The surface this binder covers is mostly helical, a patch of methionines and other greasy side chains mixed with serines and bordered by acidic residues. It belongs to a carrier domain-containing protein from Actinomycetes.

Target sequence: MSADTAELEKLLVEWVERWIEGESDMAIGARTNLSHTGLLDSMAIVGLISYLEEQAGTEFDFATYDPMKGVSIQGLIKHCVG

The binder is a 69-residue miniprotein that lays two helices across the patch.

Starting sequence: PSRREKIDEVKLFLADLKRNAEFLRGIIEKRGLDPKDPGLSPENRRITKLARKLVQFIDHVEEWLKKNN

Backbone model:
């Protein structure tokens, strides 16, 4: 499970880096609060969640997600695959 | 951050979700996209799927705010 988690983190970091390509020198990590960077809007975040679902083979449960958590790659993965 | 500050952040996120959902709805209407059409281009299929997911997220966040605001 931790090896799968590490691979998912890498994939999602790469996805975010492609999304922001050329717009920022900011280092994106698994713990970066994506909603606070000003680099990704909600459309990007839902797109990232869709990508995570695809790579993990699991549906992301929006009905139980706690919006007080903010949005980080680590947090999304934990919520999706647990 | 305080509980009030976090709730304000959730409200701002909700406003952003709604703005983007409305933007995608406009594209869907302009292009006449039917989510059930198997002939949709990959781009247009992605647009309809994102719009659906944005609406799902909006519904969840609104429900959460009713319970926690």

Every structure and binding effect here is computed, not measured. Each mutant is built from the best design so far, called the parent, and compared with it.

Swapping F57→W in the binder's second helix is predicted to strengthen binding. Phenylalanine rests against the target's V46 and F62, while tryptophan keeps both and also reaches I45, I49 and Y65. The larger ring probably fills this hydrophobic area more completely. This mutant becomes the parent.

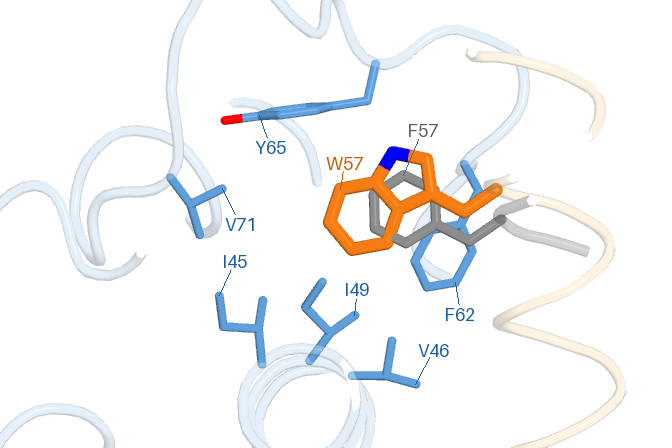
F57→W beside target I45, V46, I49, F62 and Y65, with the old side chain gray, the new one orange and target residues blue. Only one of the repeated predictions is pictured each time, with dashes for its possible hydrogen bonds; the discussion ignores those that don't recur across predictions.

In this model, W64→F appears to leave the binder no better or worse at binding. Either ring, near the end of the second helix, covers the target's P67 and M68. The parent keeps its tryptophan.

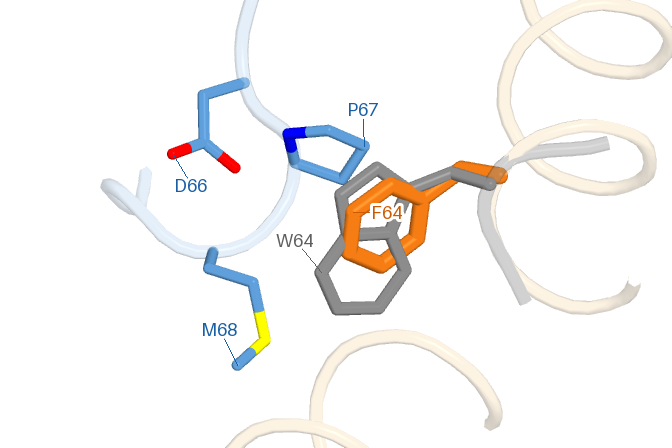
W64→F beside target D66, P67 and M68.

When L17→H is modeled, the complex is greatly destabilized. The leucine, on the first helix, sits against the target's S42. The mutant cannot be placed reliably, so we can only infer that a rigid, polar ring fits poorly there.

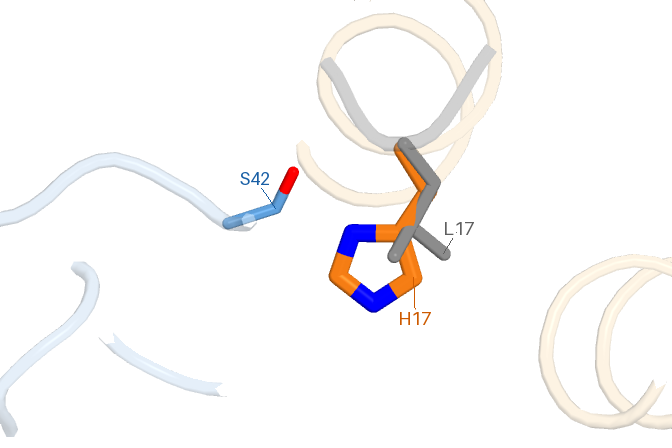
L17→H next to target S42.

Next come K6→Y and N20→H together, and predicted affinity worsens sharply. In the parent's first helix, K6 leans on the target's M68, while N20 hydrogen-bonds to D41 and S42 and touches M43. Disturbing those bonds is a plausible cost, but there is no trustworthy structure, and either swap could be responsible.

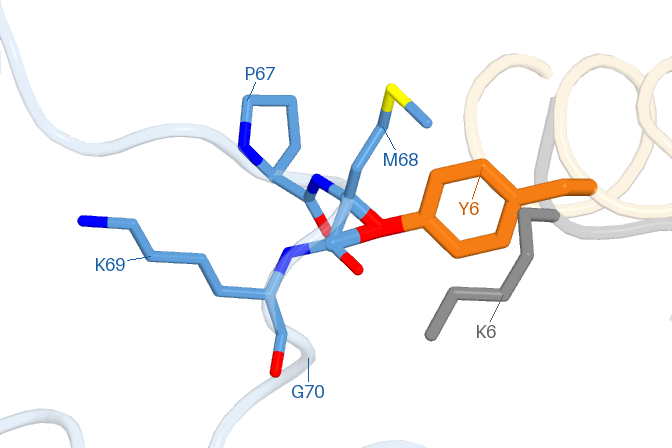
K6→Y near target P67, M68, K69 and G70.

Relative to the parent, V10→L with L17→Q seems to strongly disfavor the modeled complex. The original first-helix residues touch the target's P67 and S42, respectively, and no dependable arrangement emerges for their replacements. Position 17 again receives a polar group, though the extra bulk at 10 may also matter.

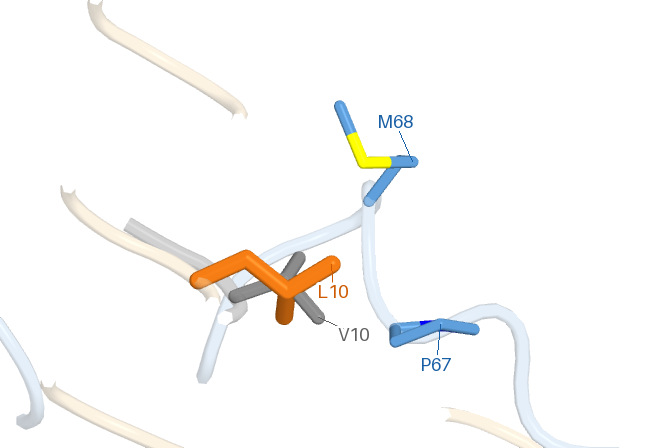
V10→L beside target P67 and M68.

Think of F13→Y plus L24→Y as a large downgrade to predicted binding. On the first helix, F13 lies against the target's S42 and I45, and L24 against M43. Both swaps add size and a hydroxyl, which may crowd these contacts, but the mutant's placement is too uncertain to tell.

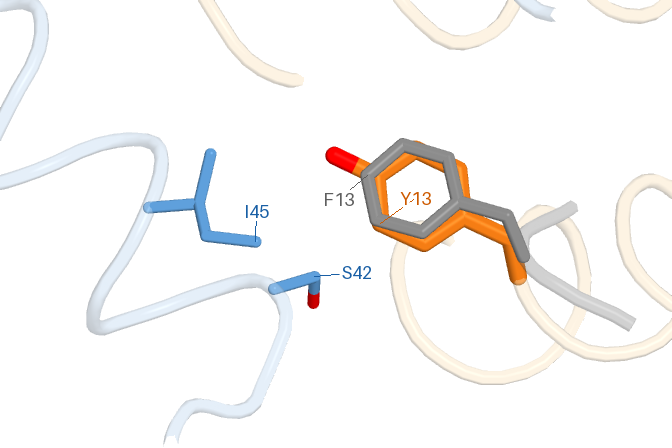
F13→Y beside target S42 and I45.

Swapping L54→H in the second helix greatly strengthens predicted binding. Leucine touches the target's S42 and V46. Histidine keeps both contacts, adds M43 and hydrogen-bonds to S42, apparently suiting a spot where a hydroxyl sits among greasy groups. Elsewhere, binder F23 meets M43, and binder D16 gives up a hydrogen bond to S42. This is the new parent.

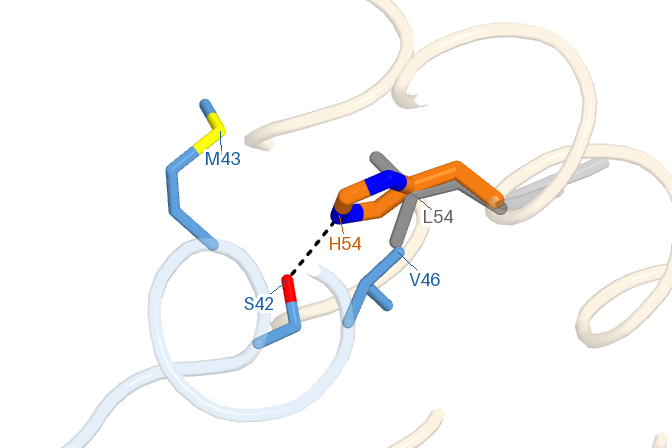
L54→H among target S42, M43 and V46.

In this model, V10→R appears to make the binder much worse at binding. Valine's contact with target P67 gives way to a salt bridge with D66 and a contact with M68. Meanwhile, binder K6, E9 and F13 lose interactions with M68, H36 and S42, respectively, suggesting that the long arginine nudges the first helix out of place.

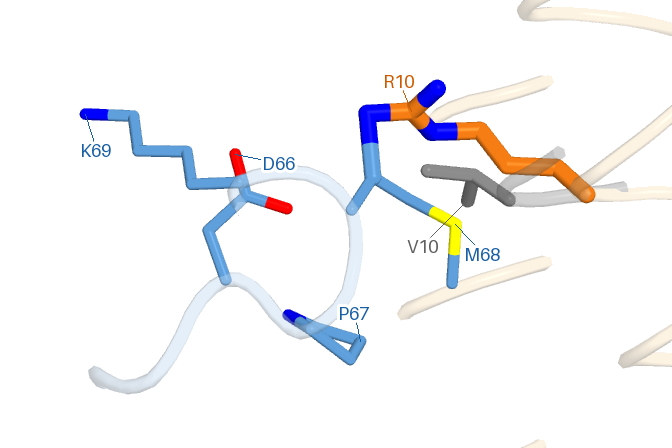
V10→R near target D66, P67, M68 and K69.

When W64→F is modeled on this newer parent, the complex is essentially unaffected. Phenylalanine again covers the target's P67 and M68 as tryptophan does, so the smaller ring seems sufficient. The swap is not kept.

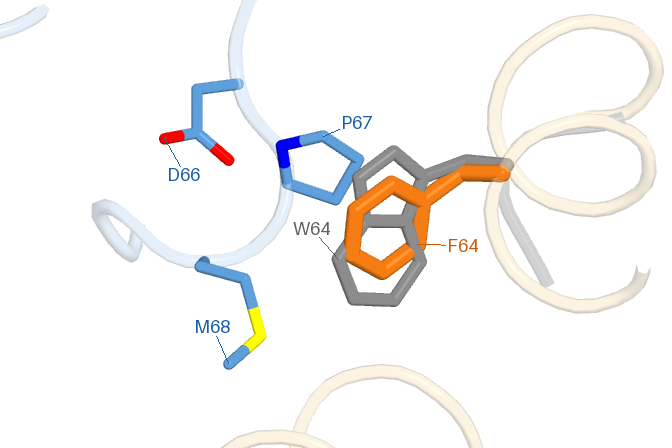
W64→F with the target's D66, P67 and M68.

With D16→R and L50→I, predicted affinity drops steeply. On the first helix, D16 sits near the target's like-charged D41, so reversing its charge looks attractive. But D16 also hydrogen-bonds with S42, and arginine abandons that site for the backbone of target S35 and L40. Position 50, on the second helix, touches V46 either way. The lost S42 bonds are a possible cause, though neither swap is tested alone.

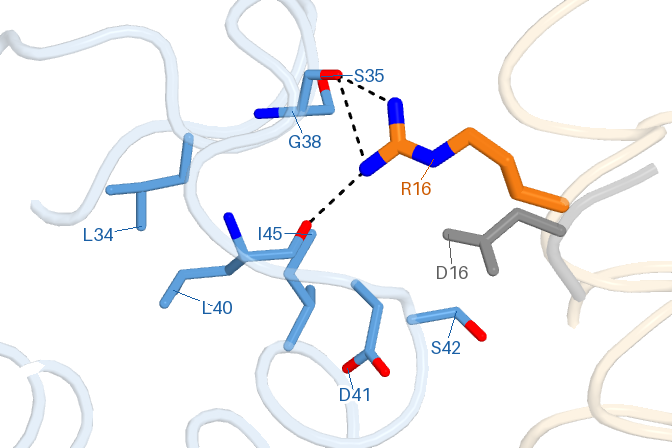
D16→R near target S35, L40, D41 and S42.

Compared with the parent, L50→A seems to leave modeled complex formation about the same. Leucine rests on the target's V46, whereas alanine only grazes it, so that contact probably contributes little. The parent stands.

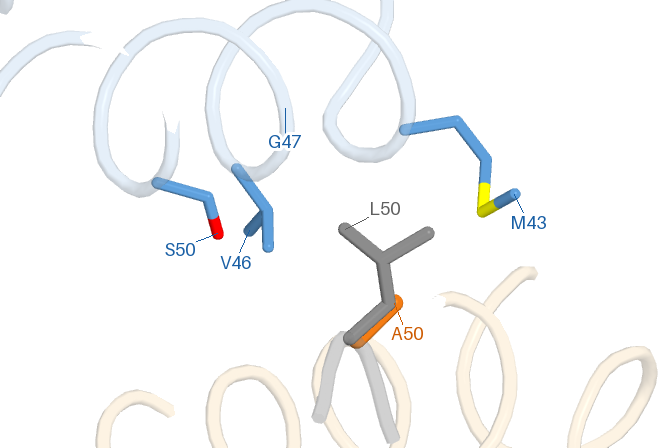
L50→A near target M43, V46, G47 and S50.

Count E9→Q with D16→R as a major downgrade to expected binding. Glutamine preserves the glutamate's hydrogen bond and packing with target H36. Arginine again leaves S42 for the backbone of S35, and binder N20 loses its bond to D41. Two poor mutants now share R16, which casts suspicion on it without isolating it.

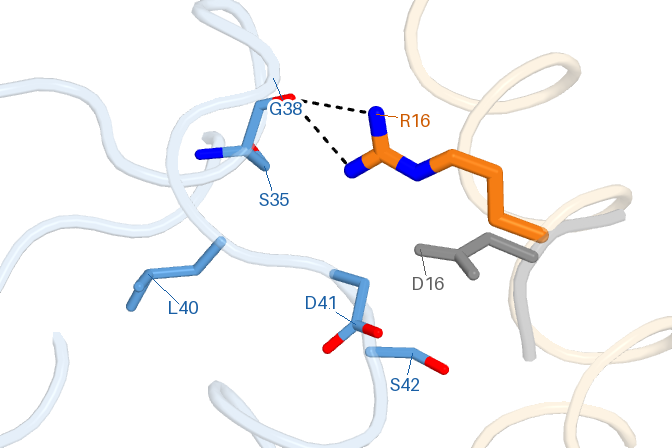
D16→R with target S35, G38, L40, D41 and S42.

Swapping H54→Q in the binder is predicted to weaken binding severely. Glutamine still hydrogen-bonds to the target's S42 and touches V46, but lacks histidine's packing against S42 and M43. Leucine offered packing without the bond, so histidine's advantage likely comes from combining the bond with a snugly fitting ring.

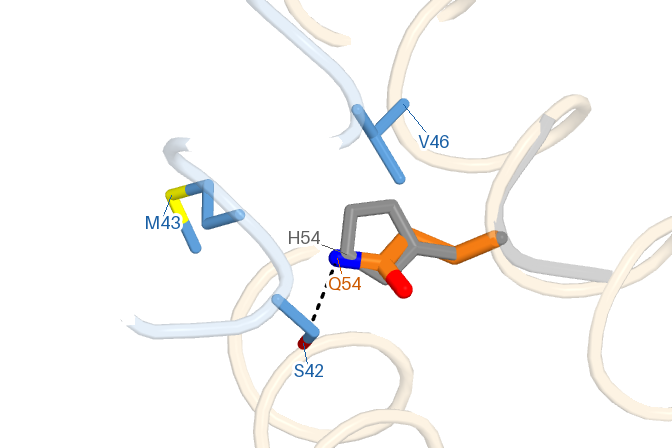
H54→Q among target S42, M43 and V46.

In this model, K53→L with H60→A appears to leave the binder better at binding. Both sit on the second helix. Leucine keeps lysine's contacts with target V46, S50 and F62 but drops the salt bridge to target E53. Alanine still touches F62, while losing histidine's hydrogen bonds to the backbone of F62, A63 and Y65. Binder K49 gains a hydrogen bond to S50, and binder I7 meets M68. Perhaps the lost polar interactions did not repay the cost of shedding water. Neither swap can take sole credit, and both enter the parent.

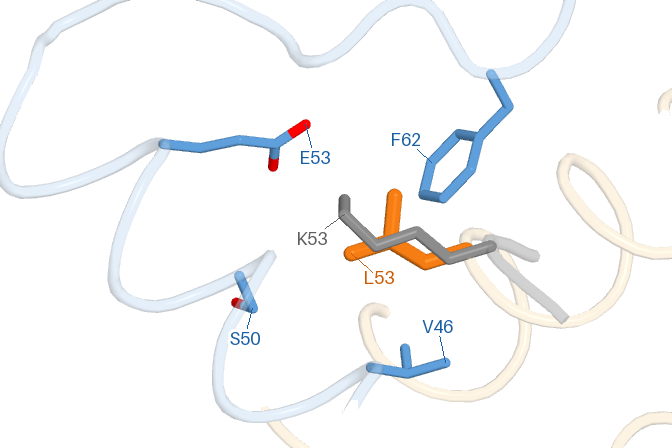
K53→L beside target V46, S50, E53 and F62.

When K49→R and W64→F are modeled together, the complex is about as stable as before. On the second helix, arginine retains lysine's hydrogen bond to target S50 and salt bridges to E53 and E54, adding a bond to the S50 backbone. Phenylalanine keeps the P67 and M68 contacts. Both swaps conserve the chemistry, and neither is carried forward.

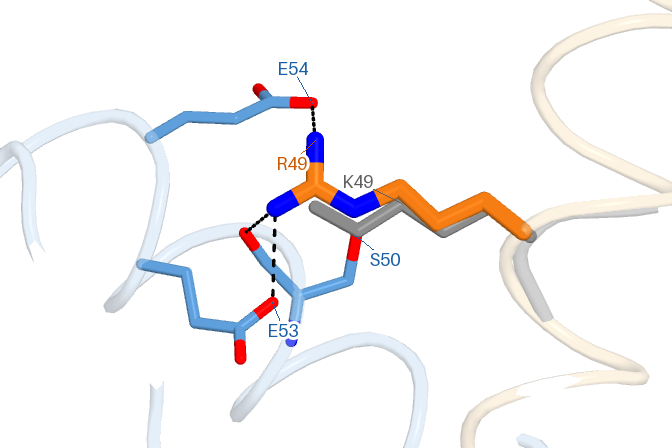
K49→R facing target S50, E53 and E54.

With K49→L, predicted affinity is roughly maintained. Leucine forfeits the hydrogen bond and salt bridges and merely brushes the target's S50. Those interactions may be worth little because water competes for them. The parent keeps its lysine.

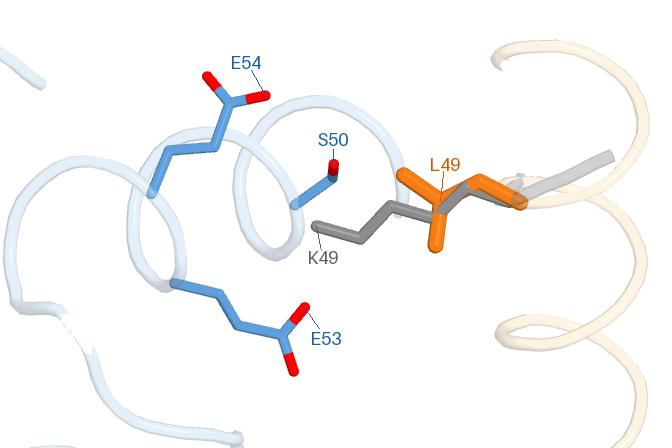
K49→L facing target S50, E53 and E54.

Relative to the parent, E9→Y seems to make little difference to the modeled complex. Tyrosine lies against the target's H36 without glutamate's hydrogen bond, so the bond is either dispensable or offset by the ring's contact. The parent is unchanged.

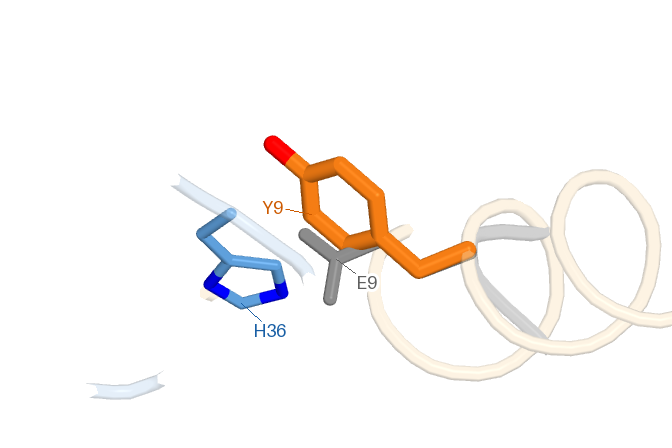
E9→Y next to target H36.

The best design in the series carries F57→W, L54→H, K53→L and H60→A. It is predicted to bind far better than the start, with a confidently modeled interface.

Final sequence: PSRREKIDEVKLFLADLKRNAEFLRGIIEKRGLDPKDPGLSPENRRITKLARLHVQWIDAVEEWLKKNN

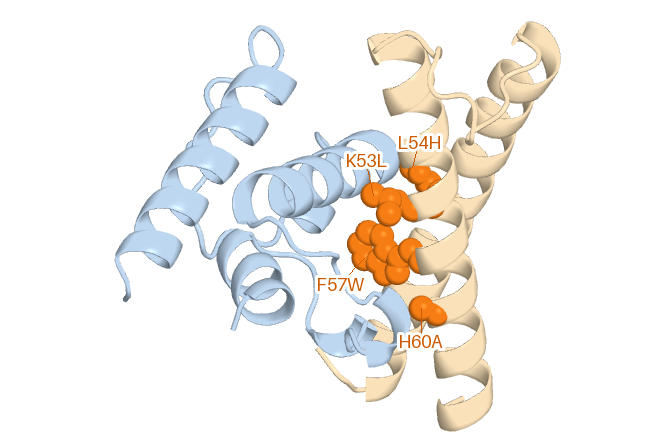
The final complex, with the target pale blue, the binder pale orange and side chains that differ from the start as orange spheres.

The predictions favor a binder that covers the target's hydrophobic patch while giving its S42 hydrogen-bond partners. On the second helix, that means a large aromatic at 57 against target I45, V46, I49 and F62, and histidine at 54, where leucine and glutamine fare far worse. Leucine at 53 and alanine at 60 are favored as a pair. Position 64 accepts either aromatic tested, and 9, 49 and 50 tolerate quite different side chains.

On the first helix, the predictions favor keeping the compact hydrogen-bonders D16 and N20 near target S42, with hydrophobic V10, F13, L17 and L24 around them, although much of that evidence comes from paired swaps. They argue against histidine at 17, arginine at 10 and probably arginine at 16. An acidic residue on this target is not reason enough to put a long, positive side chain opposite it.